Side-chain recognition between a minibinder and a RelE/ParE family toxin

A surface that mixes hydrocarbon, charge and exposed backbone poses a problem of matching: a partner has to cover the nonpolar groups without leaving polar ones cut off from both water and hydrogen bonds. Such a site, on a type II toxin-antitoxin system RelE/ParE family toxin from Cyanophyceae, was the target of a 76-residue helical minibinder. All structures and binding effects described here were predicted by computation, and none was measured.

Target sequence: MAKAKRQHTFPCGHRGRGQICHRCQQEALAKQAAQHQAADRQQQRQTWQAKFDLDPIDLRGLPRHVVEKARSILQDLQQGEHFKTLKGKRMIFDRTVIRIPVGHRYRLLCREHNGQLLPWRVISHEEYNAYASNKRPVG

Starting binder sequence: SALRRFMRELARLLREYVSSRSSEVQREMIRLVRENASLMSRRNQEALEDAIRRLHEEGPGKYYFGIFSILKSMAQ

Predicted starting complex, target first:
């Protein structure tokens, strides 16, 4: 059983060679990397949340893929795309409201006024069906 | 942040304005911009106030999206 002549116990309690503990050095580097990764994840979350402040309508609480598709549609509307190109249709009982599909399960509602299309909100397919069944005016 | 709070409140008033078309809501938006003038350049303040006035005088149209374009430039 051979023991290296230059091994000793560092103040932290680890054994090793040289002036500094390799284990503590590696643990410190790993801790720094983990801290950087945690800070990066927090910044990504904050960046994502801050984008909602700049949306023309409130998209909070929707699945990410719905938010992304809604933002694409809103950008197209801002650039003058006609709602029919976006597969939008007028609501039968309120001709001033346009519904545009956002994936399979959501609809973007817009109100038309003086030939201008203004986004209003994104609702689920279930909310839309309940609204249509109750025949409530869109406010 | 103060800028984020301003943007959220202005967006809330804009959504209320689209539903109500109320001159009181329009004036509240102007007041909000003026109360937060320290958060923006004079050029951006004037552009926001002009867009909010035209939103009411000429109809929302392009001015609704234009206000969000100004806010995006301020966030850069």
């Amino acid at each position: 059983m051979a023991k290296a002549k230059r091994q000793h116990t560092f103040p932290c309690g680890h054994r090793g060679r040289g002036q500094i503990c390799h284990r503590c050095q590696q643990e410190a580097l790993a801790k720094q990397a983990a801290q950087h990764q945690a800070a990066d994840r927090q910044q990504q979350r904050q960046t994502w949340q801050a984008k909602f402040d700049l949306d023309p309508i409130d998209l909070r609480g929707l699945p990410r893929h719905v938010v992304e598709k809604a933002r694409s549609i809103l950008q197209d509307l801002q650039q003058g795309e006609h709602f029919k190109t976006l597969k939008g249709k007028r609501m039968i009982f309120d001709r001033t409201v346009i519904r545009i599909p956002v994936g399979h399960r959501y609809r973007l509602l817009c109100r038309e006024h003086n030939g201008q299309l203004l986004p209003w909100r994104v609702i689920s397919h279930e909310e839309y069906n309940a609204y249509a069944s109750n025949k409530r005016p869109v406010g | 942040s103060a800028l984020r709070r301003f943007m959220r409140e202005l967006a809330r008033l804009l959504r209320e304005y689209v539903s109500s078309r109320s001159s009181e809501v329009q004036r509240e938006m102007i007041r909000l911009v003026r109360e937060n003038a320290s958060l923006m350049s004079r050029r951006n303040q004037e552009a926001l106030e002009d867009a909010i006035r035209r939103l009411h005088e000429e109809g929302p149209g392009k001015y609704y999206f234009g206000i969000f374009s100004i806010l995006k430039s301020m966030a850069q």

The binder met the target mainly through its first and fourth helices. Each design was made from, and compared with, the baseline, meaning the best design up to that point.

1. Mutating binder phenylalanine 68 to arginine was, in summary, a large predicted setback. From helix 4, the ring had rested against target Leu54, Asp55 and Pro56, whereas the variant could not be placed reliably. Despite the nearby aspartate, this spot probably suited a hydrocarbon face better than a charge.

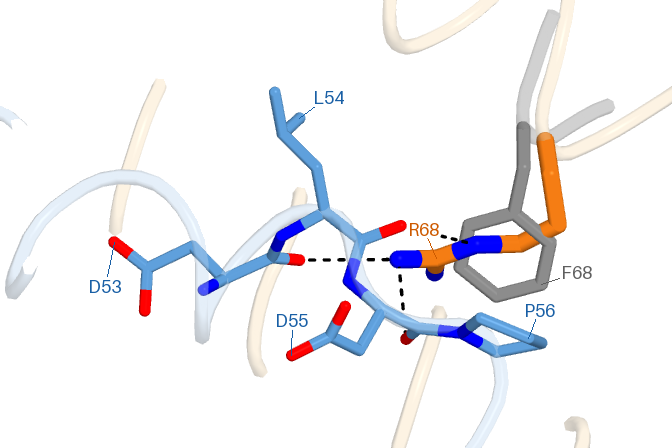
Binder phenylalanine 68 (gray) to arginine (orange), with target Asp53, Leu54, Asp55 and Pro56 in blue. In every panel, a dashed line is a polar contact in that particular model; the text counts only contacts that most of the models share.

2. The variant with binder phenylalanine 68 to tyrosine and lysine 72 to leucine, set against the baseline, was predicted to bind far more weakly. Both original residues had touched target Leu54, and no dependable pose remained. Burying a hydroxyl may have been costly, but the two effects could not be separated.

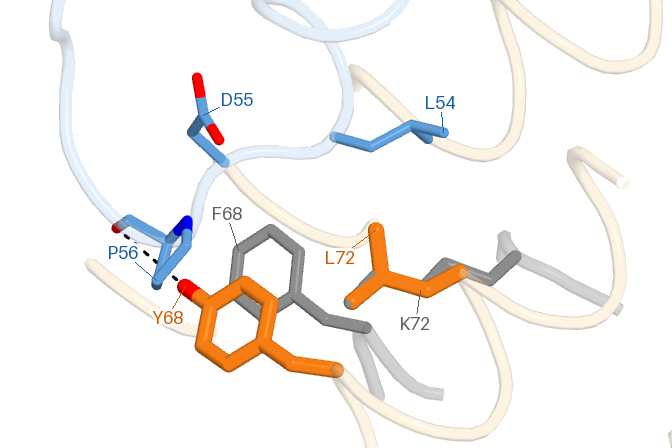
Binder phenylalanine 68 to tyrosine and lysine 72 to leucine, beside target Leu54, Asp55 and Pro56.

3. As far as predicted binding went, binder glycine 61 to asparagine was neutral. The glycine, in helix 4, had only grazed target Gln116 and Leu118; asparagine lay against target Leu117 and hydrogen-bonded to its backbone. Other contacts formed too, but binder Pro60 left target Leu118. The gains and costs apparently cancelled, and glycine stayed.

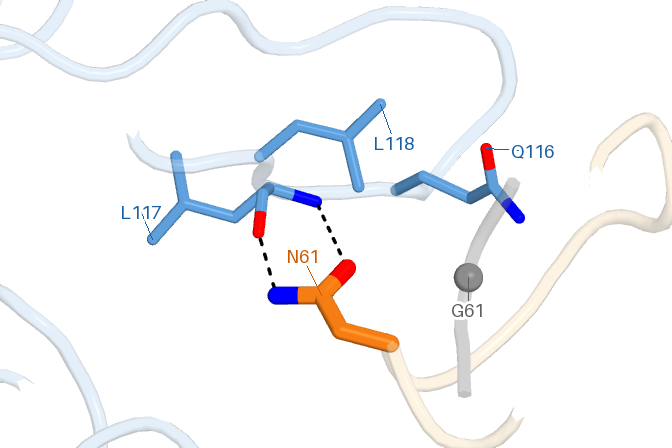
Binder glycine 61 to asparagine, with target Gln116, Leu117 and Leu118.

4. Mutating binder arginine 21 to phenylalanine amounted to a large predicted improvement. This loop residue exchanged a hydrogen bond to target His113 for packing against it, while binder Arg15 gained a hydrogen bond to the backbone of target Asp53. A phenyl ring sheds water more easily than a charged guanidinium group, which plausibly made it the better cover for the histidine. This design became the baseline.

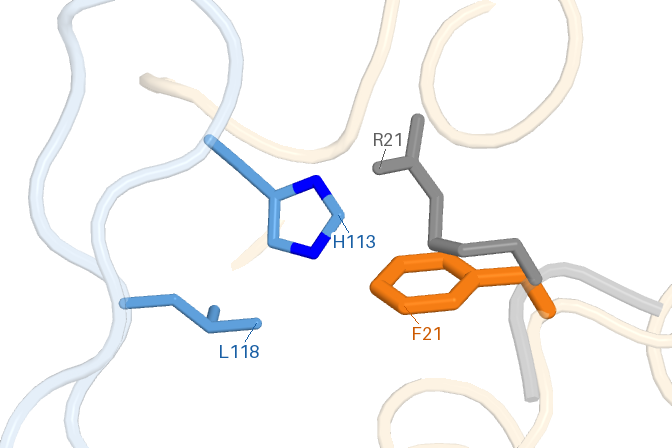
Binder arginine 21 to phenylalanine, near target His113 and Leu118.

5. With binder arginine 4 to asparagine and tyrosine 64 to methionine, modelled binding was far weaker than the baseline's. In helix 1, Asn4 gave up a salt bridge to target Asp53 and contact with Ala50. In helix 4, Met64 still touched target Pro56, Leu118 and Pro119, but lacked the hydroxyl that had bonded to the Pro56 backbone. Hydrogen bonds from binder Arg15 and Ser69 also disappeared, suggesting a wider loss of polar anchoring.

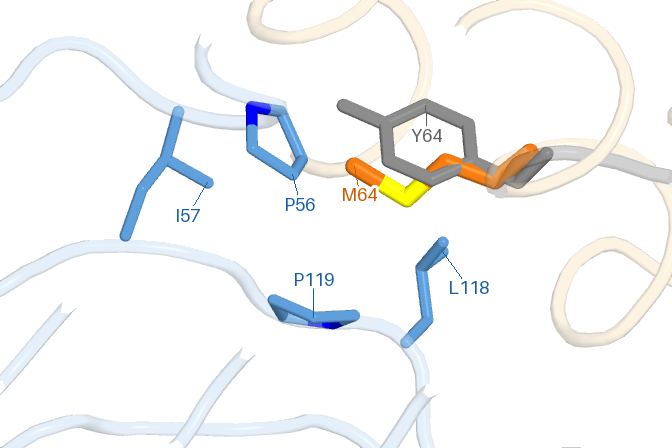
Binder tyrosine 64 to methionine, among target Pro56, Ile57, Leu118 and Pro119.

6. For predicted binding, binder phenylalanine 21 to tyrosine was detrimental. Packing against target His113 gave way to a hydrogen bond. Arginine and tyrosine had thus both bonded to this histidine and both fared worse than phenylalanine, implying that nonpolar contact was worth more here.

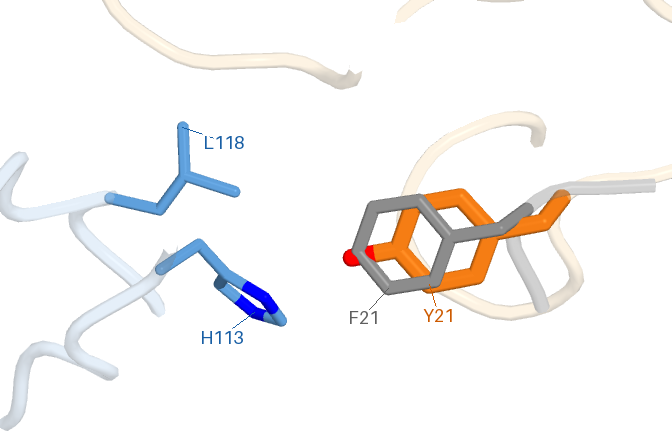
Binder phenylalanine 21 to tyrosine, near target His113 and Leu118.

7. Taken together, binder arginine 8 to tyrosine and serine 69 to leucine were a large computed setback. Tyr8, in helix 1, still touched target Asp53 but could not form the salt bridge. Leu69, in helix 4, leaned on target Gln78 where serine had made a hydrogen bond. Contact alone seemed a poor substitute for polar pairing at one or both positions.

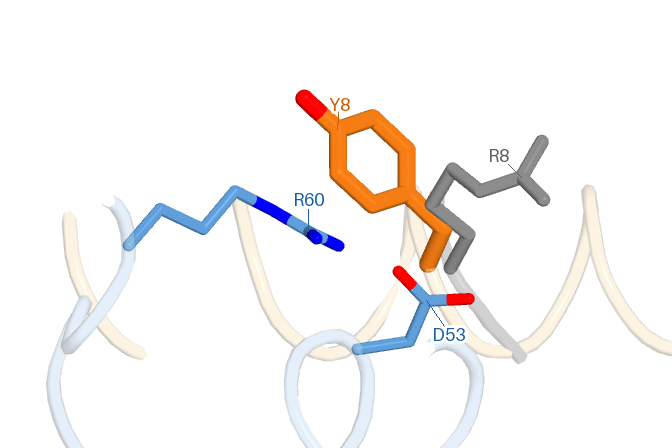
Binder arginine 8 to tyrosine, with target Asp53 and Arg60.

8. The design carrying binder glycine 61 to tyrosine and phenylalanine 68 to tyrosine was expected to bind far more weakly than the baseline. Tyr61 reached target Gln116 and Leu118, and Tyr68 kept the partners of the old ring. However, binder Arg15 lost its hydrogen bonds to the backbone of target Asp53 and Asp55, and binder Phe65 left target Pro56. The added bulk may have unsettled the fit along that loop.

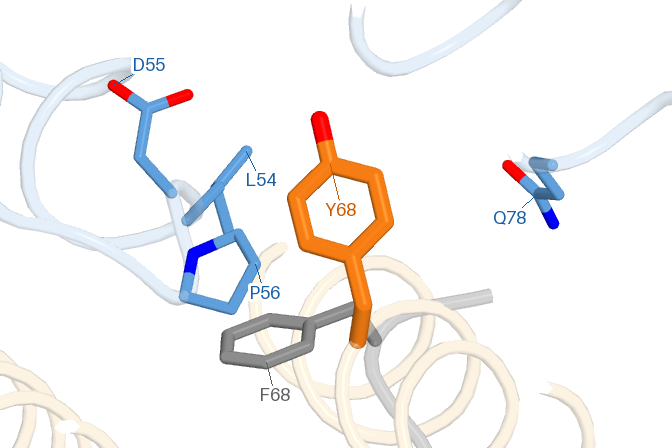
Binder phenylalanine 68 to tyrosine, with target Leu54, Asp55, Pro56 and Gln78.

9. In terms of modelled binding, binder arginine 8 to histidine, arginine 15 to methionine and phenylalanine 68 to leucine were jointly very detrimental. No trustworthy pose emerged. Arg8 had paired with target Asp53, Phe68 had covered target Leu54 through Pro56, and Arg15, in helix 1, had hydrogen-bonded to the target backbone at Phe52, Asp53 and Asp55. Methionine's side chain could not donate such bonds, though any of the mutations might have contributed.

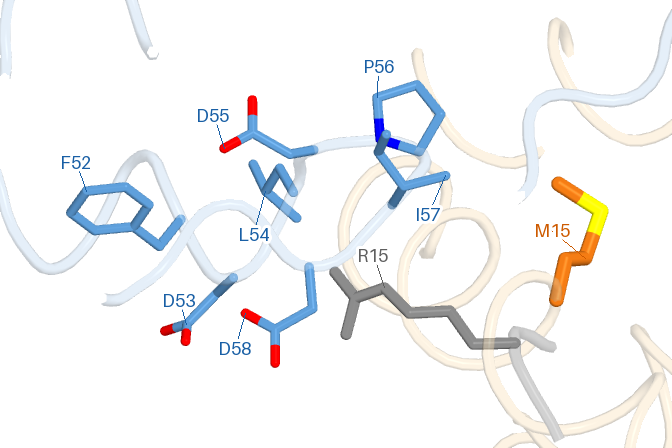
Binder arginine 15 to methionine, with the variant laid onto the earlier design's pose beside target Phe52 through Asp58.

10. The predicted result of binder arginine 15 to tyrosine and phenylalanine 68 to glutamate was a large setback. Again the binder's placement was uncertain. The pair removed a cation that gripped the target backbone and put an anion near target Asp55, probably a poor match for this acidic stretch.

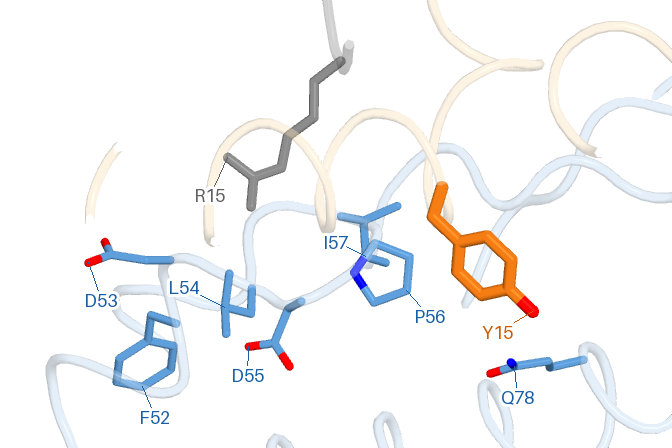
Binder arginine 15 to tyrosine, with target Phe52 through Ile57 and Gln78.

11. The variant with binder methionine 7 to lysine and glycine 61 to isoleucine was a stronger predicted binder than the baseline. Lys7, in helix 1, touched target Leu54 as methionine had. Ile61 packed against target Gln116 and Leu118 and bonded to Gln116 through its backbone. Binder Tyr17 and Val18 gained hydrogen bonds to target His113 and Arg111, respectively, while binder Ser69 lost its bond to target Gln78. Filling the space beside the target strand was a plausible cause, although neither mutation was isolated. Both were carried forward.

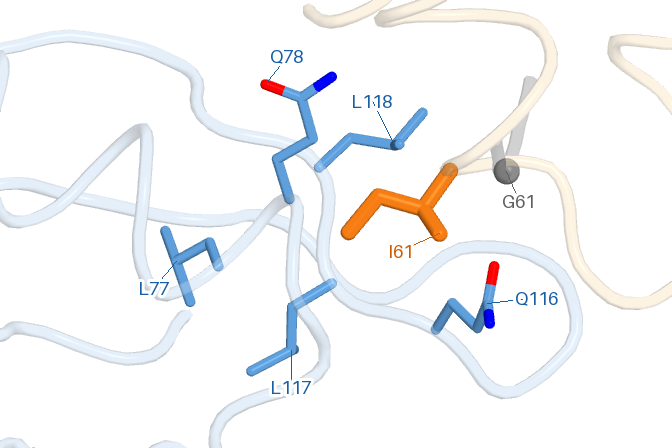
Binder glycine 61 to isoleucine, with target Leu77, Gln78 and Gln116 through Leu118.

12. As for computed binding, binder arginine 43 to glutamate was neutral. Neither side chain made lasting contact with the target from this helix 3 position, which presumably explained why a charge reversal mattered so little. Arginine was retained.

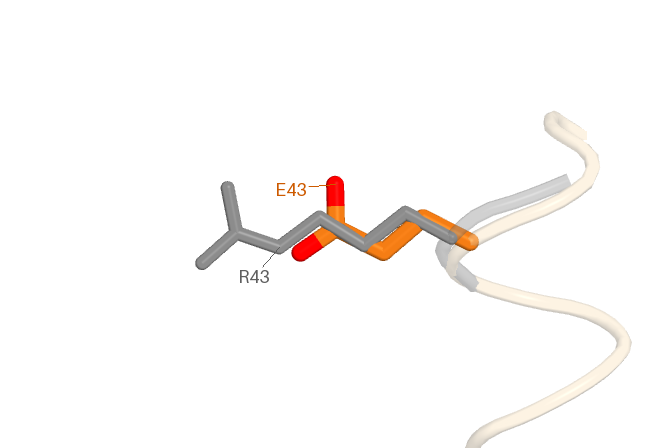
Binder arginine 43 to glutamate, with no target residue close enough to draw.

13. In sum, binder serine 19 to methionine and proline 60 to histidine were a large predicted setback. Ser19, in helix 1, had hydrogen-bonded to target Trp120 and, through its backbone, to Arg111; methionine merely lay against Trp120. In its loop, binder His60 kept proline's contact with target Gln116 but not with His113, which also lost hydrogen bonds to binder Tyr17 and Leu55. New packing elsewhere apparently could not compensate.

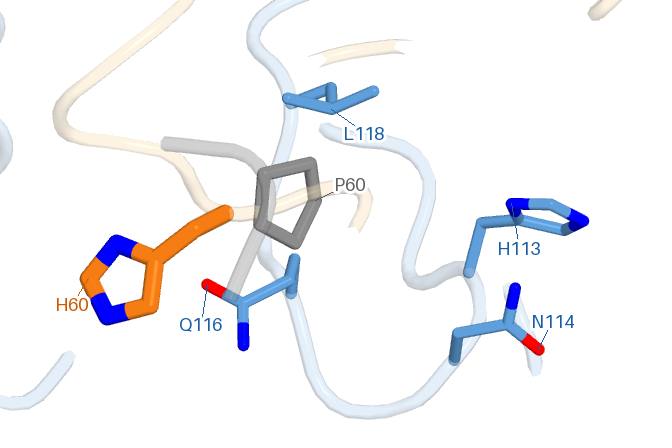
Binder proline 60 to histidine, near target His113, Asn114, Gln116 and Leu118.

14. Compared with the baseline, the binder serine 20 to glutamate variant was predicted to bind more weakly. Both residues, at the end of helix 1, only brushed target Arg111, and no salt bridge formed. Although hydrogen bonds appeared elsewhere, binder Arg15 lost those to target Phe52 and Asp53, and binder Ser19 that to target Trp120. The cost may therefore have been indirect.

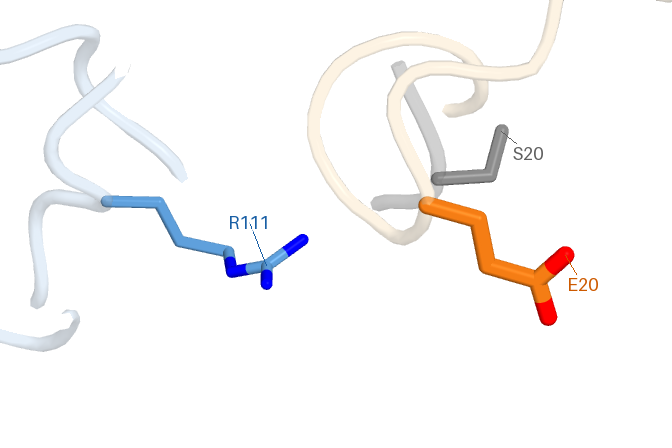
Binder serine 20 to glutamate, beside target Arg111.

15. Where predicted binding was concerned, binder glutamine 26 to alanine, proline 60 to asparagine and isoleucine 67 to alanine were together beneficial. Positions 26 and 67, in helices 2 and 4, had no persistent target contact before or after, and Asn60 kept target Gln116 while releasing His113. Binder Ala11, Leu55 and Ile61 gained packing against target Leu54, Leu118 and Pro119, respectively, while polar links, including the salt bridge from binder Arg4, were lost. The helices may have settled differently, but no single mutation could be credited. All three entered the baseline.

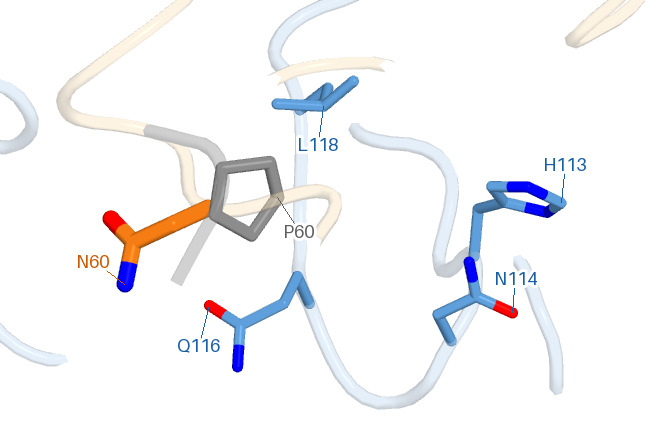
Binder proline 60 to asparagine, near target His113, Asn114, Gln116 and Leu118.

16. Mutating binder lysine 7 to leucine came out as a neutral change in the prediction. Lysine had rested on target Leu54, which the shorter, branched leucine scarcely reached. This particular contact seemed to contribute little, and lysine stayed.

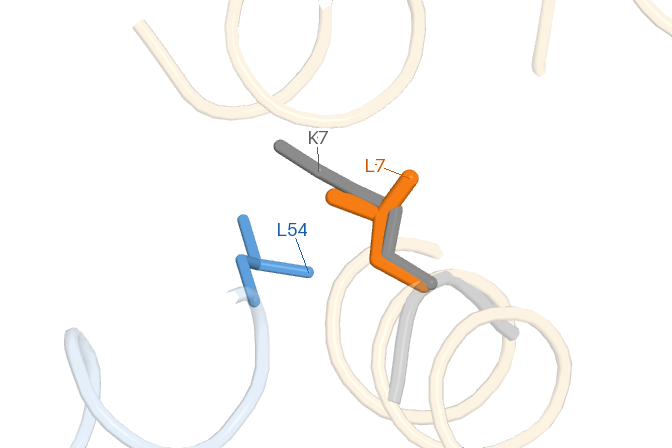
Binder lysine 7 to leucine, beside target Leu54.

17. The design with binder arginine 8 to tryptophan, valine 18 to isoleucine and phenylalanine 68 to glutamine had far weaker computed binding than the baseline. It gave no credible pose. Val18, in helix 1, had fitted against target Arg111, Leu118 and Trp120. Isoleucine might have crowded them, but losing the binder's Arg8 salt bridge and Phe68 ring could also have explained the result.

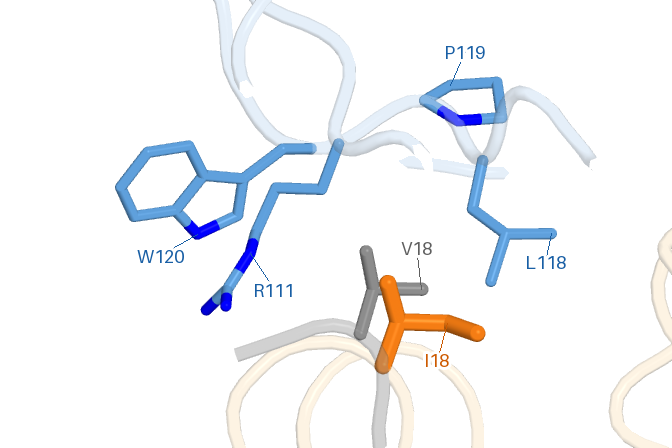
Binder valine 18 to isoleucine, among target Arg111, Leu118, Pro119 and Trp120.

18. For expected affinity, binder alanine 11 to lysine and phenylalanine 21 to tyrosine were strongly detrimental. Ala11, in helix 1, had sat against target Leu54, and Phe21 against target Arg111, His113 and Leu118; the variant had no well-defined placement. Tyrosine alone had been unfavorable in an earlier baseline, and a long, charged chain in alanine's place may have added to the penalty.

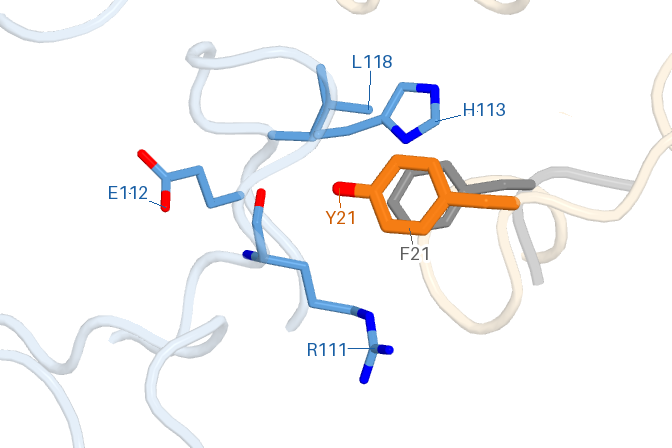
Binder phenylalanine 21 to tyrosine, with target Arg111, Glu112, His113 and Leu118.

19. On balance, binder serine 19 to aspartate was a neutral change in modelled binding. Aspartate preserved the hydrogen bonds to target Arg111 and Trp120, consistent with either small side chain offering an oxygen to the indole NH. Serine was kept.

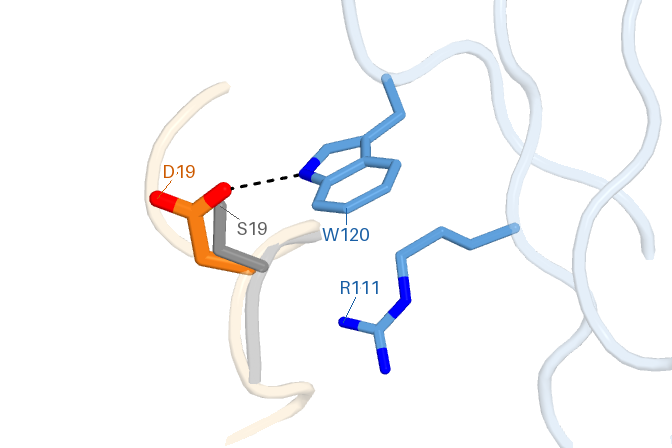
Binder serine 19 to aspartate, with target Arg111 and Trp120.

The best overall was design 15, predicted to bind far better than the starting binder. It carried methionine 7 to lysine, arginine 21 to phenylalanine, glutamine 26 to alanine, proline 60 to asparagine, glycine 61 to isoleucine and isoleucine 67 to alanine.

Final binder sequence: SALRRFKRELARLLREYVSSFSSEVAREMIRLVRENASLMSRRNQEALEDAIRRLHEEGNIKYYFGAFSILKSMAQ

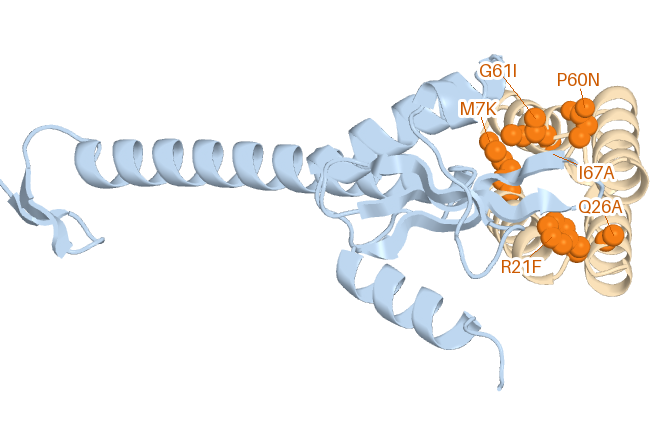
The whole final complex, with the target pale blue, the binder pale orange and side chains that differ from the start as orange spheres.

Along the target's acidic stretch from Asp53 to Asp58, the predictions favored arginine at binder positions 8 and 15, for a salt bridge and for hydrogen bonds to the backbone. Beside these they favored the binder's aromatic Tyr64, Phe65 and Phe68 around target Pro56, a small Ala11 against target Leu54, and Ser69 bonded to target Gln78. Every design that replaced Phe68 fared far worse, although only arginine was tried alone. Support for the other positions came from combined mutations or, for Phe65, from contacts only.

Along the target strands from Arg111 to Trp120, the predictions favored a nonpolar ring at binder position 21, with phenylalanine preferred to arginine or tyrosine. Less directly, they favored aliphatic packing from binder Val18 and Ile61, and a small hydrogen-bonding residue at 19. Binder positions 7 and 43 tolerated the changes tried. The predictions argued against charge at binder position 68, glutamate at 20, a hydroxyl on the ring at 21, and combinations that traded the polar anchors at 8, 15, 19, 64 or 69 for packing alone.